Designing a minibinder for a sigma-70 family factor

How can a small helical protein hold a surface that is partly acidic and partly oily? That is the problem posed by this site on a sigma-70 family RNA polymerase sigma factor from a Saprospiraceae bacterium, where carboxylates on a helix lie beside nonpolar side chains and a proline-containing loop. All structures and outcomes here are computed predictions, untested by experiment.

The target sequence is: MKPEELEALDLLRQEFKLEFAADPDLNQIIEQLADQVAYYLEHKPDLLFSYFYRMDIDEQDVAHVLNFPQEEPVNILLAKMIFYRQVARAQTKLHYRQSPIEWDFQDDPYSS

The 72-residue starting binder is: MSAEELAWILLARYHNMQYSVYKAEKALKESDEISEERKEEIRKFLEEIKEFLEKAHKFIMRFKEEIKRRAQ

Predicted starting complex, target first:
């Protein structure tokens, strides 16, 4: 997996109950996220929508997926939106670390 | 319970049912111990469920649209 995908997975394991073998592929990650989306849609939708908001996931995209016909299950589509949003956030952090211009200390990868 | 809340419940349940059918289809495709004749029988059964779910989705969306018009 790419570094940004590994970082996204690590963050998502803190937010969701994800259980993988030592070397999961992207399909396994997305399917486990889709299972979690199914749980939250049924039992805790407010927490799920709060999470979308905190992740800066476009509410119009979420509404479109929920309200219009799709070629894939909505749970899979929402899981992809969650995963790739985390990948994009991780990719932004990696980009700033490669820049020699002044760093934000909160993004320091060596903090312990 | 408000009509908007009911419409949300119906829509959320619809999506999870569609996801359950998706998982059933994947399990069927991955099975090696069922004859092709039995697999085709199960596939036809799952297709009947998918056709019903399409009708359910259309009903739910008409219900949501009616609620939206009444709120104007």
């Amino acid at each position: 997996m790419k570094p940004e995908e590994l970082e996204a997975l690590d963050l998502l394991r803190q937010e969701f109950k994800l259980e993988f073998a030592a070397d999961p592929d992207l399909n396994q990650i997305i399917e486990q996220l889709a299972d979690q989306v199914a749980y939250y849609l049924e039992h805790k939708p407010d927490l799920l929508f709060s999470y979308f908001y905190r992740m800066d996931i476009d509410e119009q995209d979420v509404a479109h997926v929920l309200n219009f016909p799709q070629e894939e299950p909505v749970n899979i589509l929402l899981a992809k939106m969650i995963f790739y949003r985390q990948v994009a956030r991780a990719q932004t952090k990696l980009h700033y670390r490669q820049s020699p211009i002044e760093w934000d200390f909160q993004d320091d990868p060596y903090s312990s | 319970m408000s009509a908007e809340e009911l419409a949300w419940i119906l829509l959320a349940r619809y999506h999870n049912m569609q996801y359950s059918v998706y998982k059933a289809e994947k399990a069927l495709k991955e099975s090696d111990e069922i004859s092709e004749e039995r697999k085709e029988e199960i596939r036809k059964f799952l297709e009947e469920i998918k056709e019903f779910l399409e009708k359910a989705h259309k009903f739910i969306m008409r219900f949501k649209e009616e609620i939206k018009r009444r709120a104007q």

The binder's first helix makes most of the contacts, and its second reaches the target near N67. Each candidate is made from the working design, the best so far, and compared with it.

We begin with R38M and H57F in the binder's second helix. R38 has no lasting contact with the target, while H57 only grazes the target's N67 and P69. What do these substitutions do to predicted affinity? They raise it greatly, and this candidate becomes the working design. M38 also stays clear of the target, but F57 rests against the target's F68 and P69. A nonpolar ring plausibly suits those loop residues better than histidine, though the two substitutions are not tested separately.

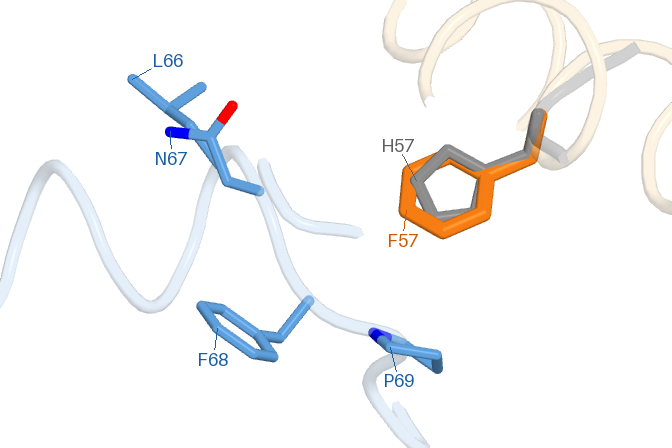
H57F beside the target's N67, F68 and P69, with the old side chain gray, the new one orange and target residues blue. The close-ups each come from a single predicted structure, whose polar contacts are dashed; a bond that most other predictions lack is treated as absent in the text.

Y19F and Y22F each remove a hydroxyl. The binder's Y19 lies against the target's A34, D35, P73, N75 and I76, and hydrogen bonds to D35 and the backbone of E31. Y22 covers the target's P73 and I76. Is the pair an upgrade? It is predicted to be more of a sidegrade, so the tyrosines stay. Both phenylalanines keep the packing while the hydrogen bonds disappear, suggesting that the rings matter more than the hydroxyls.

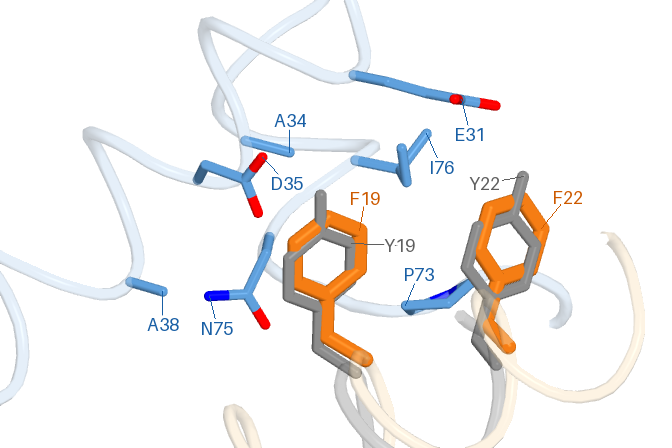
Y19F and Y22F with the target's E31, A34, D35, P73 and I76.

F57Y adds a hydroxyl to the binder ring that meets the target's F68 and P69. Is that bad news for binding? Yes, the prediction is worse, and F57 stays. Y57 hydrogen bonds to the backbone of the target's N67 but gives up both packing contacts. The polar bond apparently cannot repay the lost nonpolar contact.

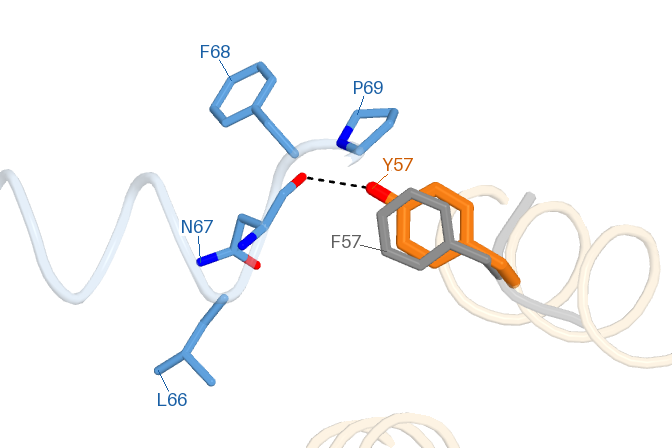
F57Y beside the target's N67, F68 and P69.

Now take W8D, R13M and K23Q together. The binder's W8 nestles among the target's L41, P45, F49 and L66, while R13 and K23 form salt bridges with the target's E42 and D35. Could this set weaken the interaction? Yes, it is expected to weaken it severely, and it is dropped. D8 and M13 make no lasting contact, Q23 holds D35 by a hydrogen bond only, and the binder's K64 loses its bond to the target's N67. Replacing a large ring with a carboxylate at an oily patch looks costly, but the lost salt bridges may share the blame.

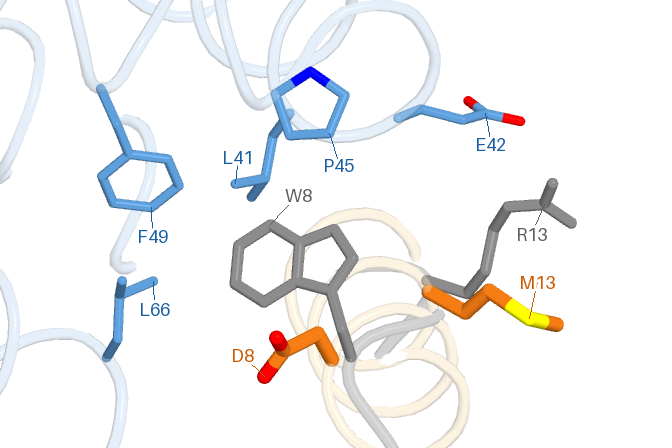
W8D and R13M with the target's L41, E42, P45, F49 and L66.

N16E and Y19H alter the middle of the first helix. The binder's N16 touches the target's A38 and hydrogen bonds to its backbone and to N75, while Y19 spans the patch from A34 to I76. What consequence does this pair have? Predicted binding becomes much weaker, and neither substitution is kept. No reliable bound arrangement emerges, so there are no new contacts to inspect. An extra negative charge near an acidic helix and a smaller, more polar ring are both plausible causes.

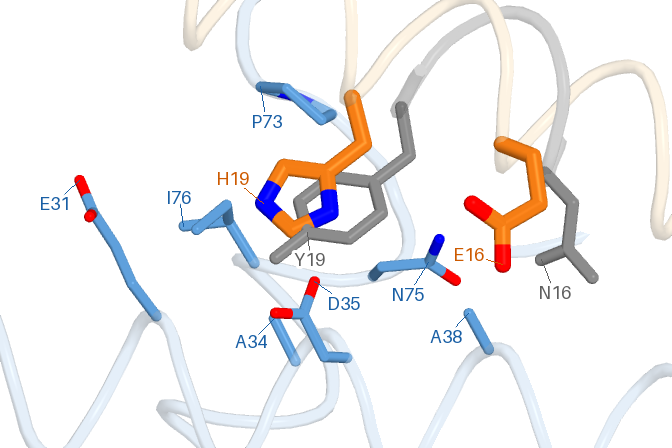
N16E and Y19H with the target's D35, A38, N75 and I76.

H15D replaces a binder histidine that leans on the target's L66 and V74 and hydrogen bonds to the L66 backbone. Does it compromise recognition? Yes, badly in the prediction, so H15 stays. D15 retains only the V74 contact, although the binder's N16 gains a bond to the target's E42. Aspartate is shorter and normally cannot donate a hydrogen bond, which probably makes it a poor partner for a backbone carbonyl amid nonpolar side chains.

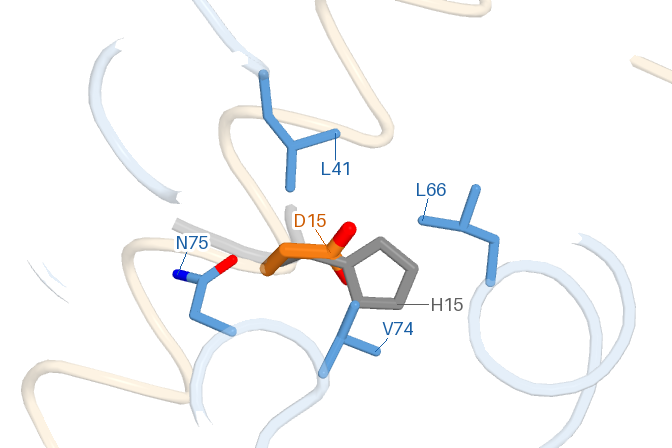
H15D near the target's L66 and V74.

Consider H15G, K23Q and K26R. The binder's H15 contacts the target's L66 and V74, and the lysines pair with the target's D35 and E31, respectively. What happens to modelled affinity? It falls sharply, and the set is discarded. The binder's placement becomes too uncertain to read. Glycine removes the side chain and tends to loosen helices, and glutamine removes a charge, but their separate effects are unknown.

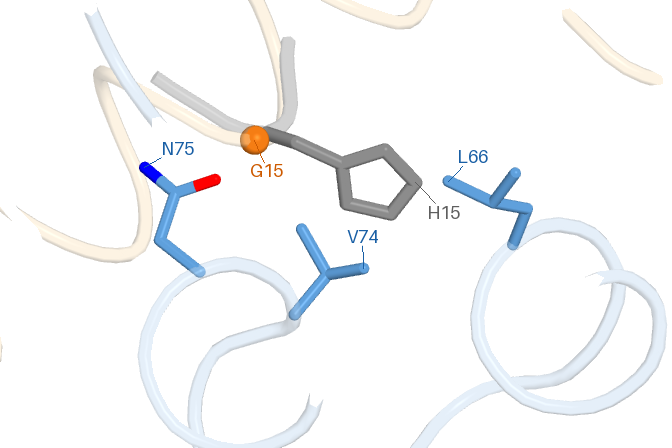
H15G near the target's L66, V74 and N75.

L11P and K26D change a binder leucine that brushes the target's L66 and N67, and the lysine paired with the target's E31. Is this an upgrade? No, it is a large predicted downgrade and is not kept. The complex has no dependable geometry. Proline may disrupt the main binding helix, while aspartate would face E31 with a like charge; either could be enough.

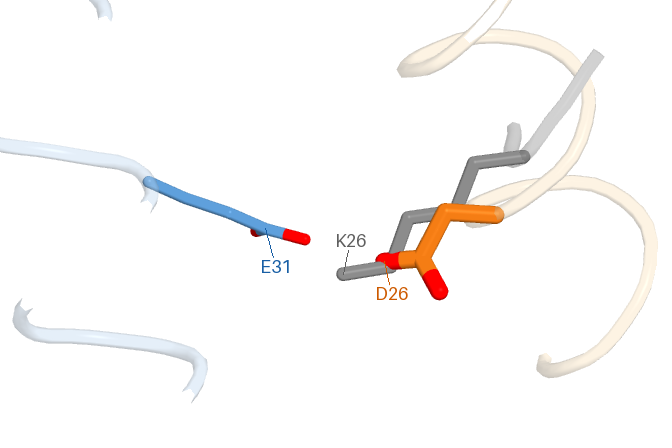
K26D near the target's E31.

N16D exchanges an amide for a carboxylate of nearly the same shape, where the binder hydrogen bonds to the target's N75 and A38 backbone. Is this bad news? Yes, very bad news for predicted binding, and N16 remains. D16 loses those bonds and sits close to the target's negatively charged E42. Since this substitution comes alone, it is good evidence that the position needs a hydrogen bond donor, an absence of negative charge, or both.

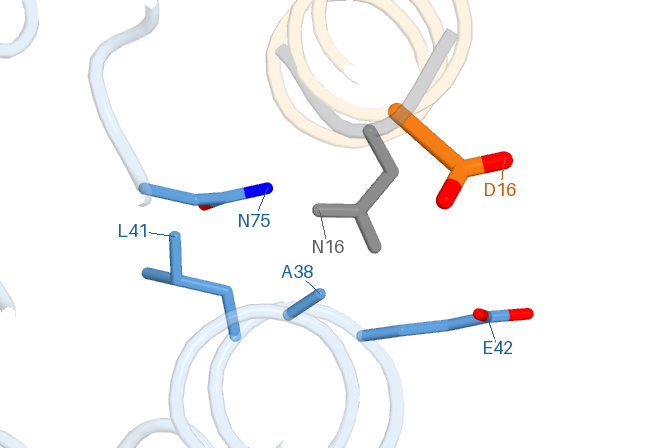
N16D among the target's A38, E42 and N75.

Y22V, K26I and M61Y involve both binder helices. Y22 covers the target's P73 and I76, K26 pairs with its E31, and M61 rests on its N67. Could they weaken the interaction? Yes, the computed loss is large, and the working design stands. V22 reaches only P73, I26 makes no lasting contact, and Y61 merely skims N67. The binder's L11 settles against the target's L66, but that apparently cannot offset thinner contact at the altered positions.

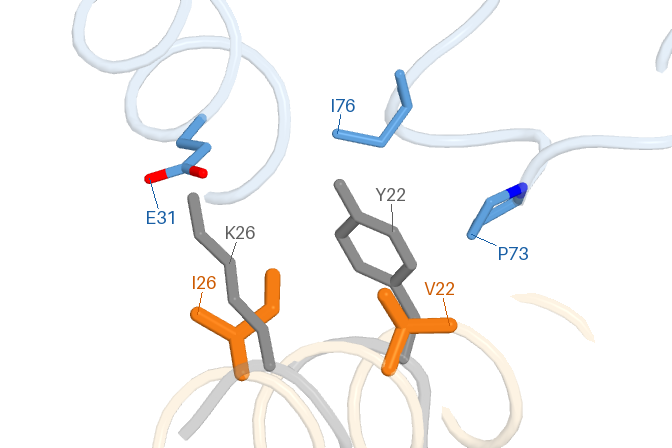
Y22V and K26I with the target's E31, P73 and I76.

L11V shortens the binder side chain that lightly touches the target's L66 and N67. What follows for binding? It is predicted to become weaker, so leucine stays. V11 grazes only L66, and the binder's Y19 loses contact with the target's P73. Valine is less suited to helices than leucine and may shift how this one sits, although the contacts alone do not establish that.

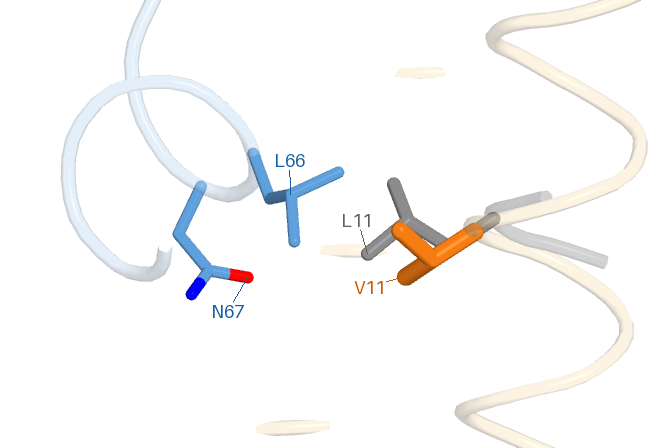
L11V beside the target's L66 and N67.

L11T and N16I replace the same binder leucine and the asparagine bonded to the target's A38 and N75. Do they compromise recognition? Yes, modelled recognition suffers greatly, and both are rejected. T11 keeps the faint contacts, while I16 lies against the target's E42 without the old hydrogen bonds. The binder's Y22 gains a bond to the target's E31, and Y19 loses P73. Isoleucine cannot stand in for a polar amide, which fits the N16D result, but threonine may contribute too.

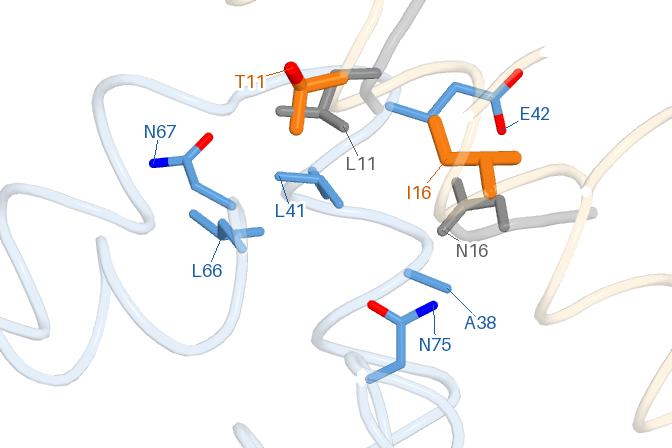
L11T and N16I with the target's A38, E42, L66, N67 and N75.

R13N and Y19S shrink the binder's partner for the target's E42 and its ring over the target's A34, P73 and I76. What do they do to predicted affinity? They reduce it greatly and are not carried forward. No trustworthy placement is found. Phenylalanine is tolerated at position 19, so losing the ring is a reasonable suspect, alongside losing the charge at 13.

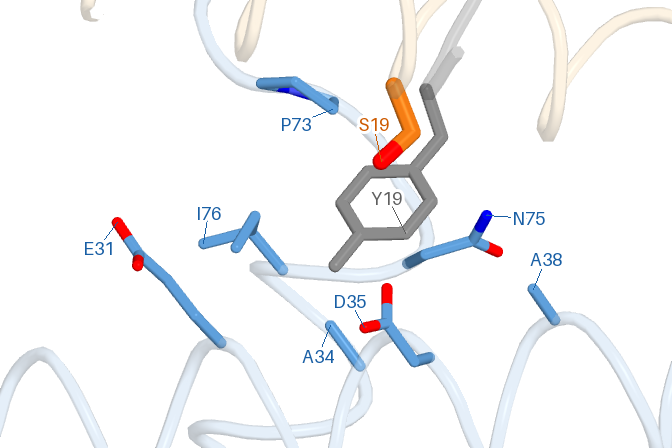
Y19S with the target's A34, D35, P73 and I76.

L11F and K23R enlarge the binder residues that graze the target's L66 and N67 and pair with its D35. Are they an upgrade? No, the prediction is a steep downgrade, and neither is kept. F11 presses against L66, and R23 preserves the salt bridge. The binder's W8 gains a bond to the target's L41 backbone but loses L66. F11 may be crowding W8, though these contacts do not readily explain so large a loss.

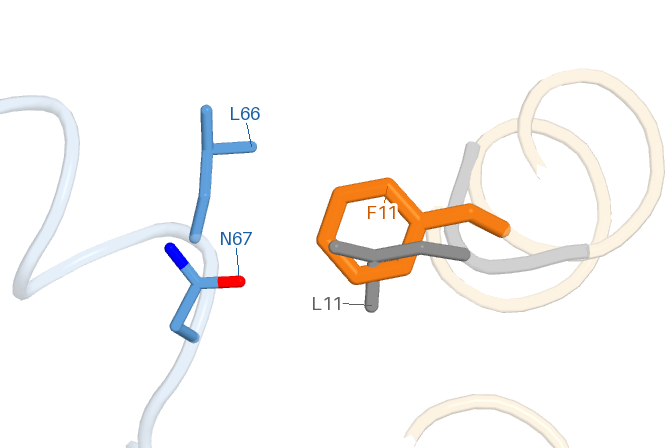
L11F beside the target's L66 and N67.

Q18N shortens a binder side chain that has no lasting contact with the target. Is that bad news? No, it is good news for predicted binding, and this candidate becomes the working design. N18 just brushes the target's P73, too little contact to explain the gain.

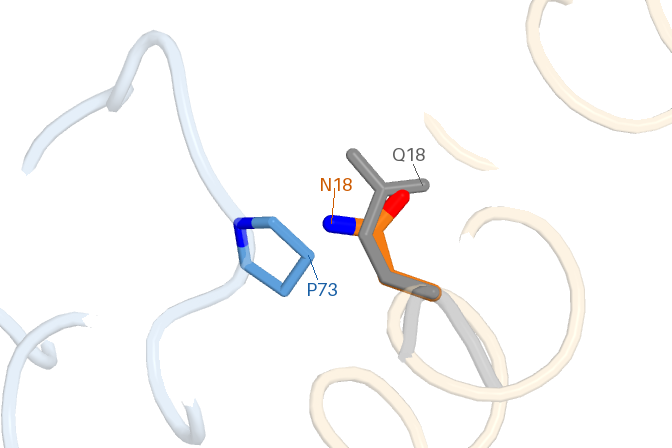
Q18N near the target's P73.

L11F now comes with K26P, altering the binder's light touch on the target's L66 and N67 and its salt bridge to E31. Could the pair weaken the interaction? Yes, it is expected to, and it is set aside. F11 again meets L66, and P26 makes no lasting contact. The binder's W8 and N16 gain bonds to the target's L41 backbone and E42, while K64 loses its bond to N67. The missing salt bridge, a proline in the helix or the bulk of F11 could each be responsible.

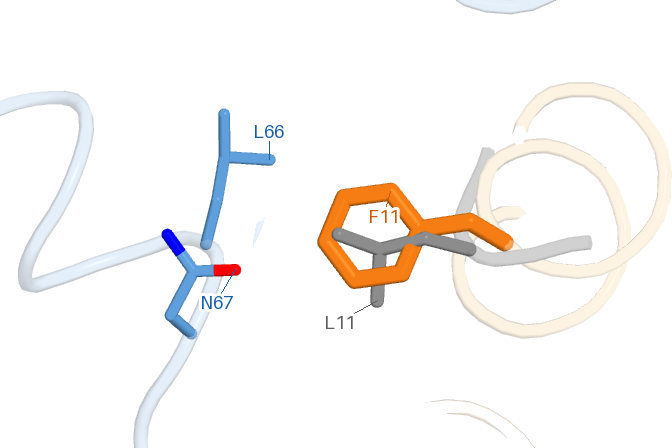
L11F with the target's L66 and N67.

Consider R13K, Y14T and L28A. Of the three binder residues, only R13 steadily contacts the target, through a salt bridge with E42. What consequence do they have? Predicted binding becomes stronger, and all three join the working design. K13 keeps the salt bridge, and T14 and A28 stay out of contact. The binder's W8 and N16 gain bonds to the target's L41 backbone and E42, but those bonds also appear in weaker candidates, so the cause remains uncertain.

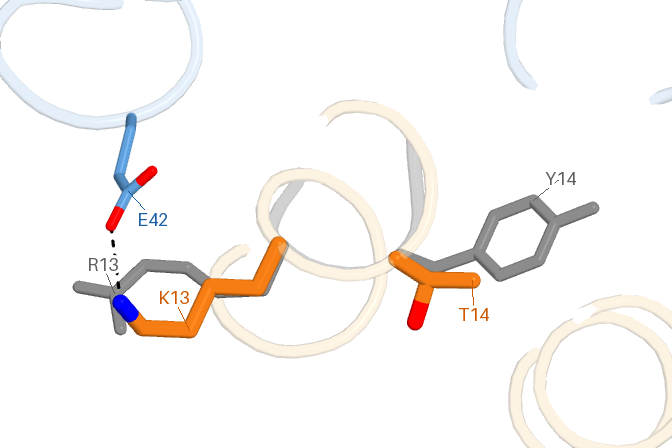
R13K and Y14T with the target's E42.

This is the best design overall, carrying R13K, Y14T, Q18N, L28A, R38M and H57F. Its modelled interface is confident, and it is predicted to bind far better than the start.

Its sequence is: MSAEELAWILLAKTHNMNYSVYKAEKAAKESDEISEEMKEEIRKFLEEIKEFLEKAFKFIMRFKEEIKRRAQ

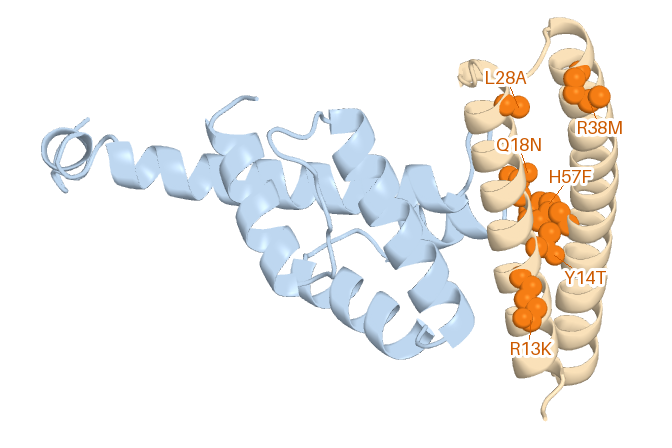
The final complex, with the target pale blue, the binder pale orange and side chains that differ from the start as orange spheres.

So what does this target want? The predictions favor rings against its nonpolar patches: the binder's W8 at L41, P45, F49 and L66, tyrosine or phenylalanine at 19 and 22 over P73 and I76, and phenylalanine rather than tyrosine at 57 against F68 and P69. They favor the binder's H15 and N16, which hydrogen bond to the target's backbone at L66 and A38, and leucine at 11. Positive side chains at binder positions 13, 23 and 26 complement the target's E42, D35 and E31, although the evidence for each comes from combined substitutions.

The clearest thing to avoid is aspartate at binder position 15 or 16. Candidates that shrink the large rings or put proline or glycine into the first helix also fare poorly in the predictions, and an added hydrogen bond is no assurance of a gain when packing is lost.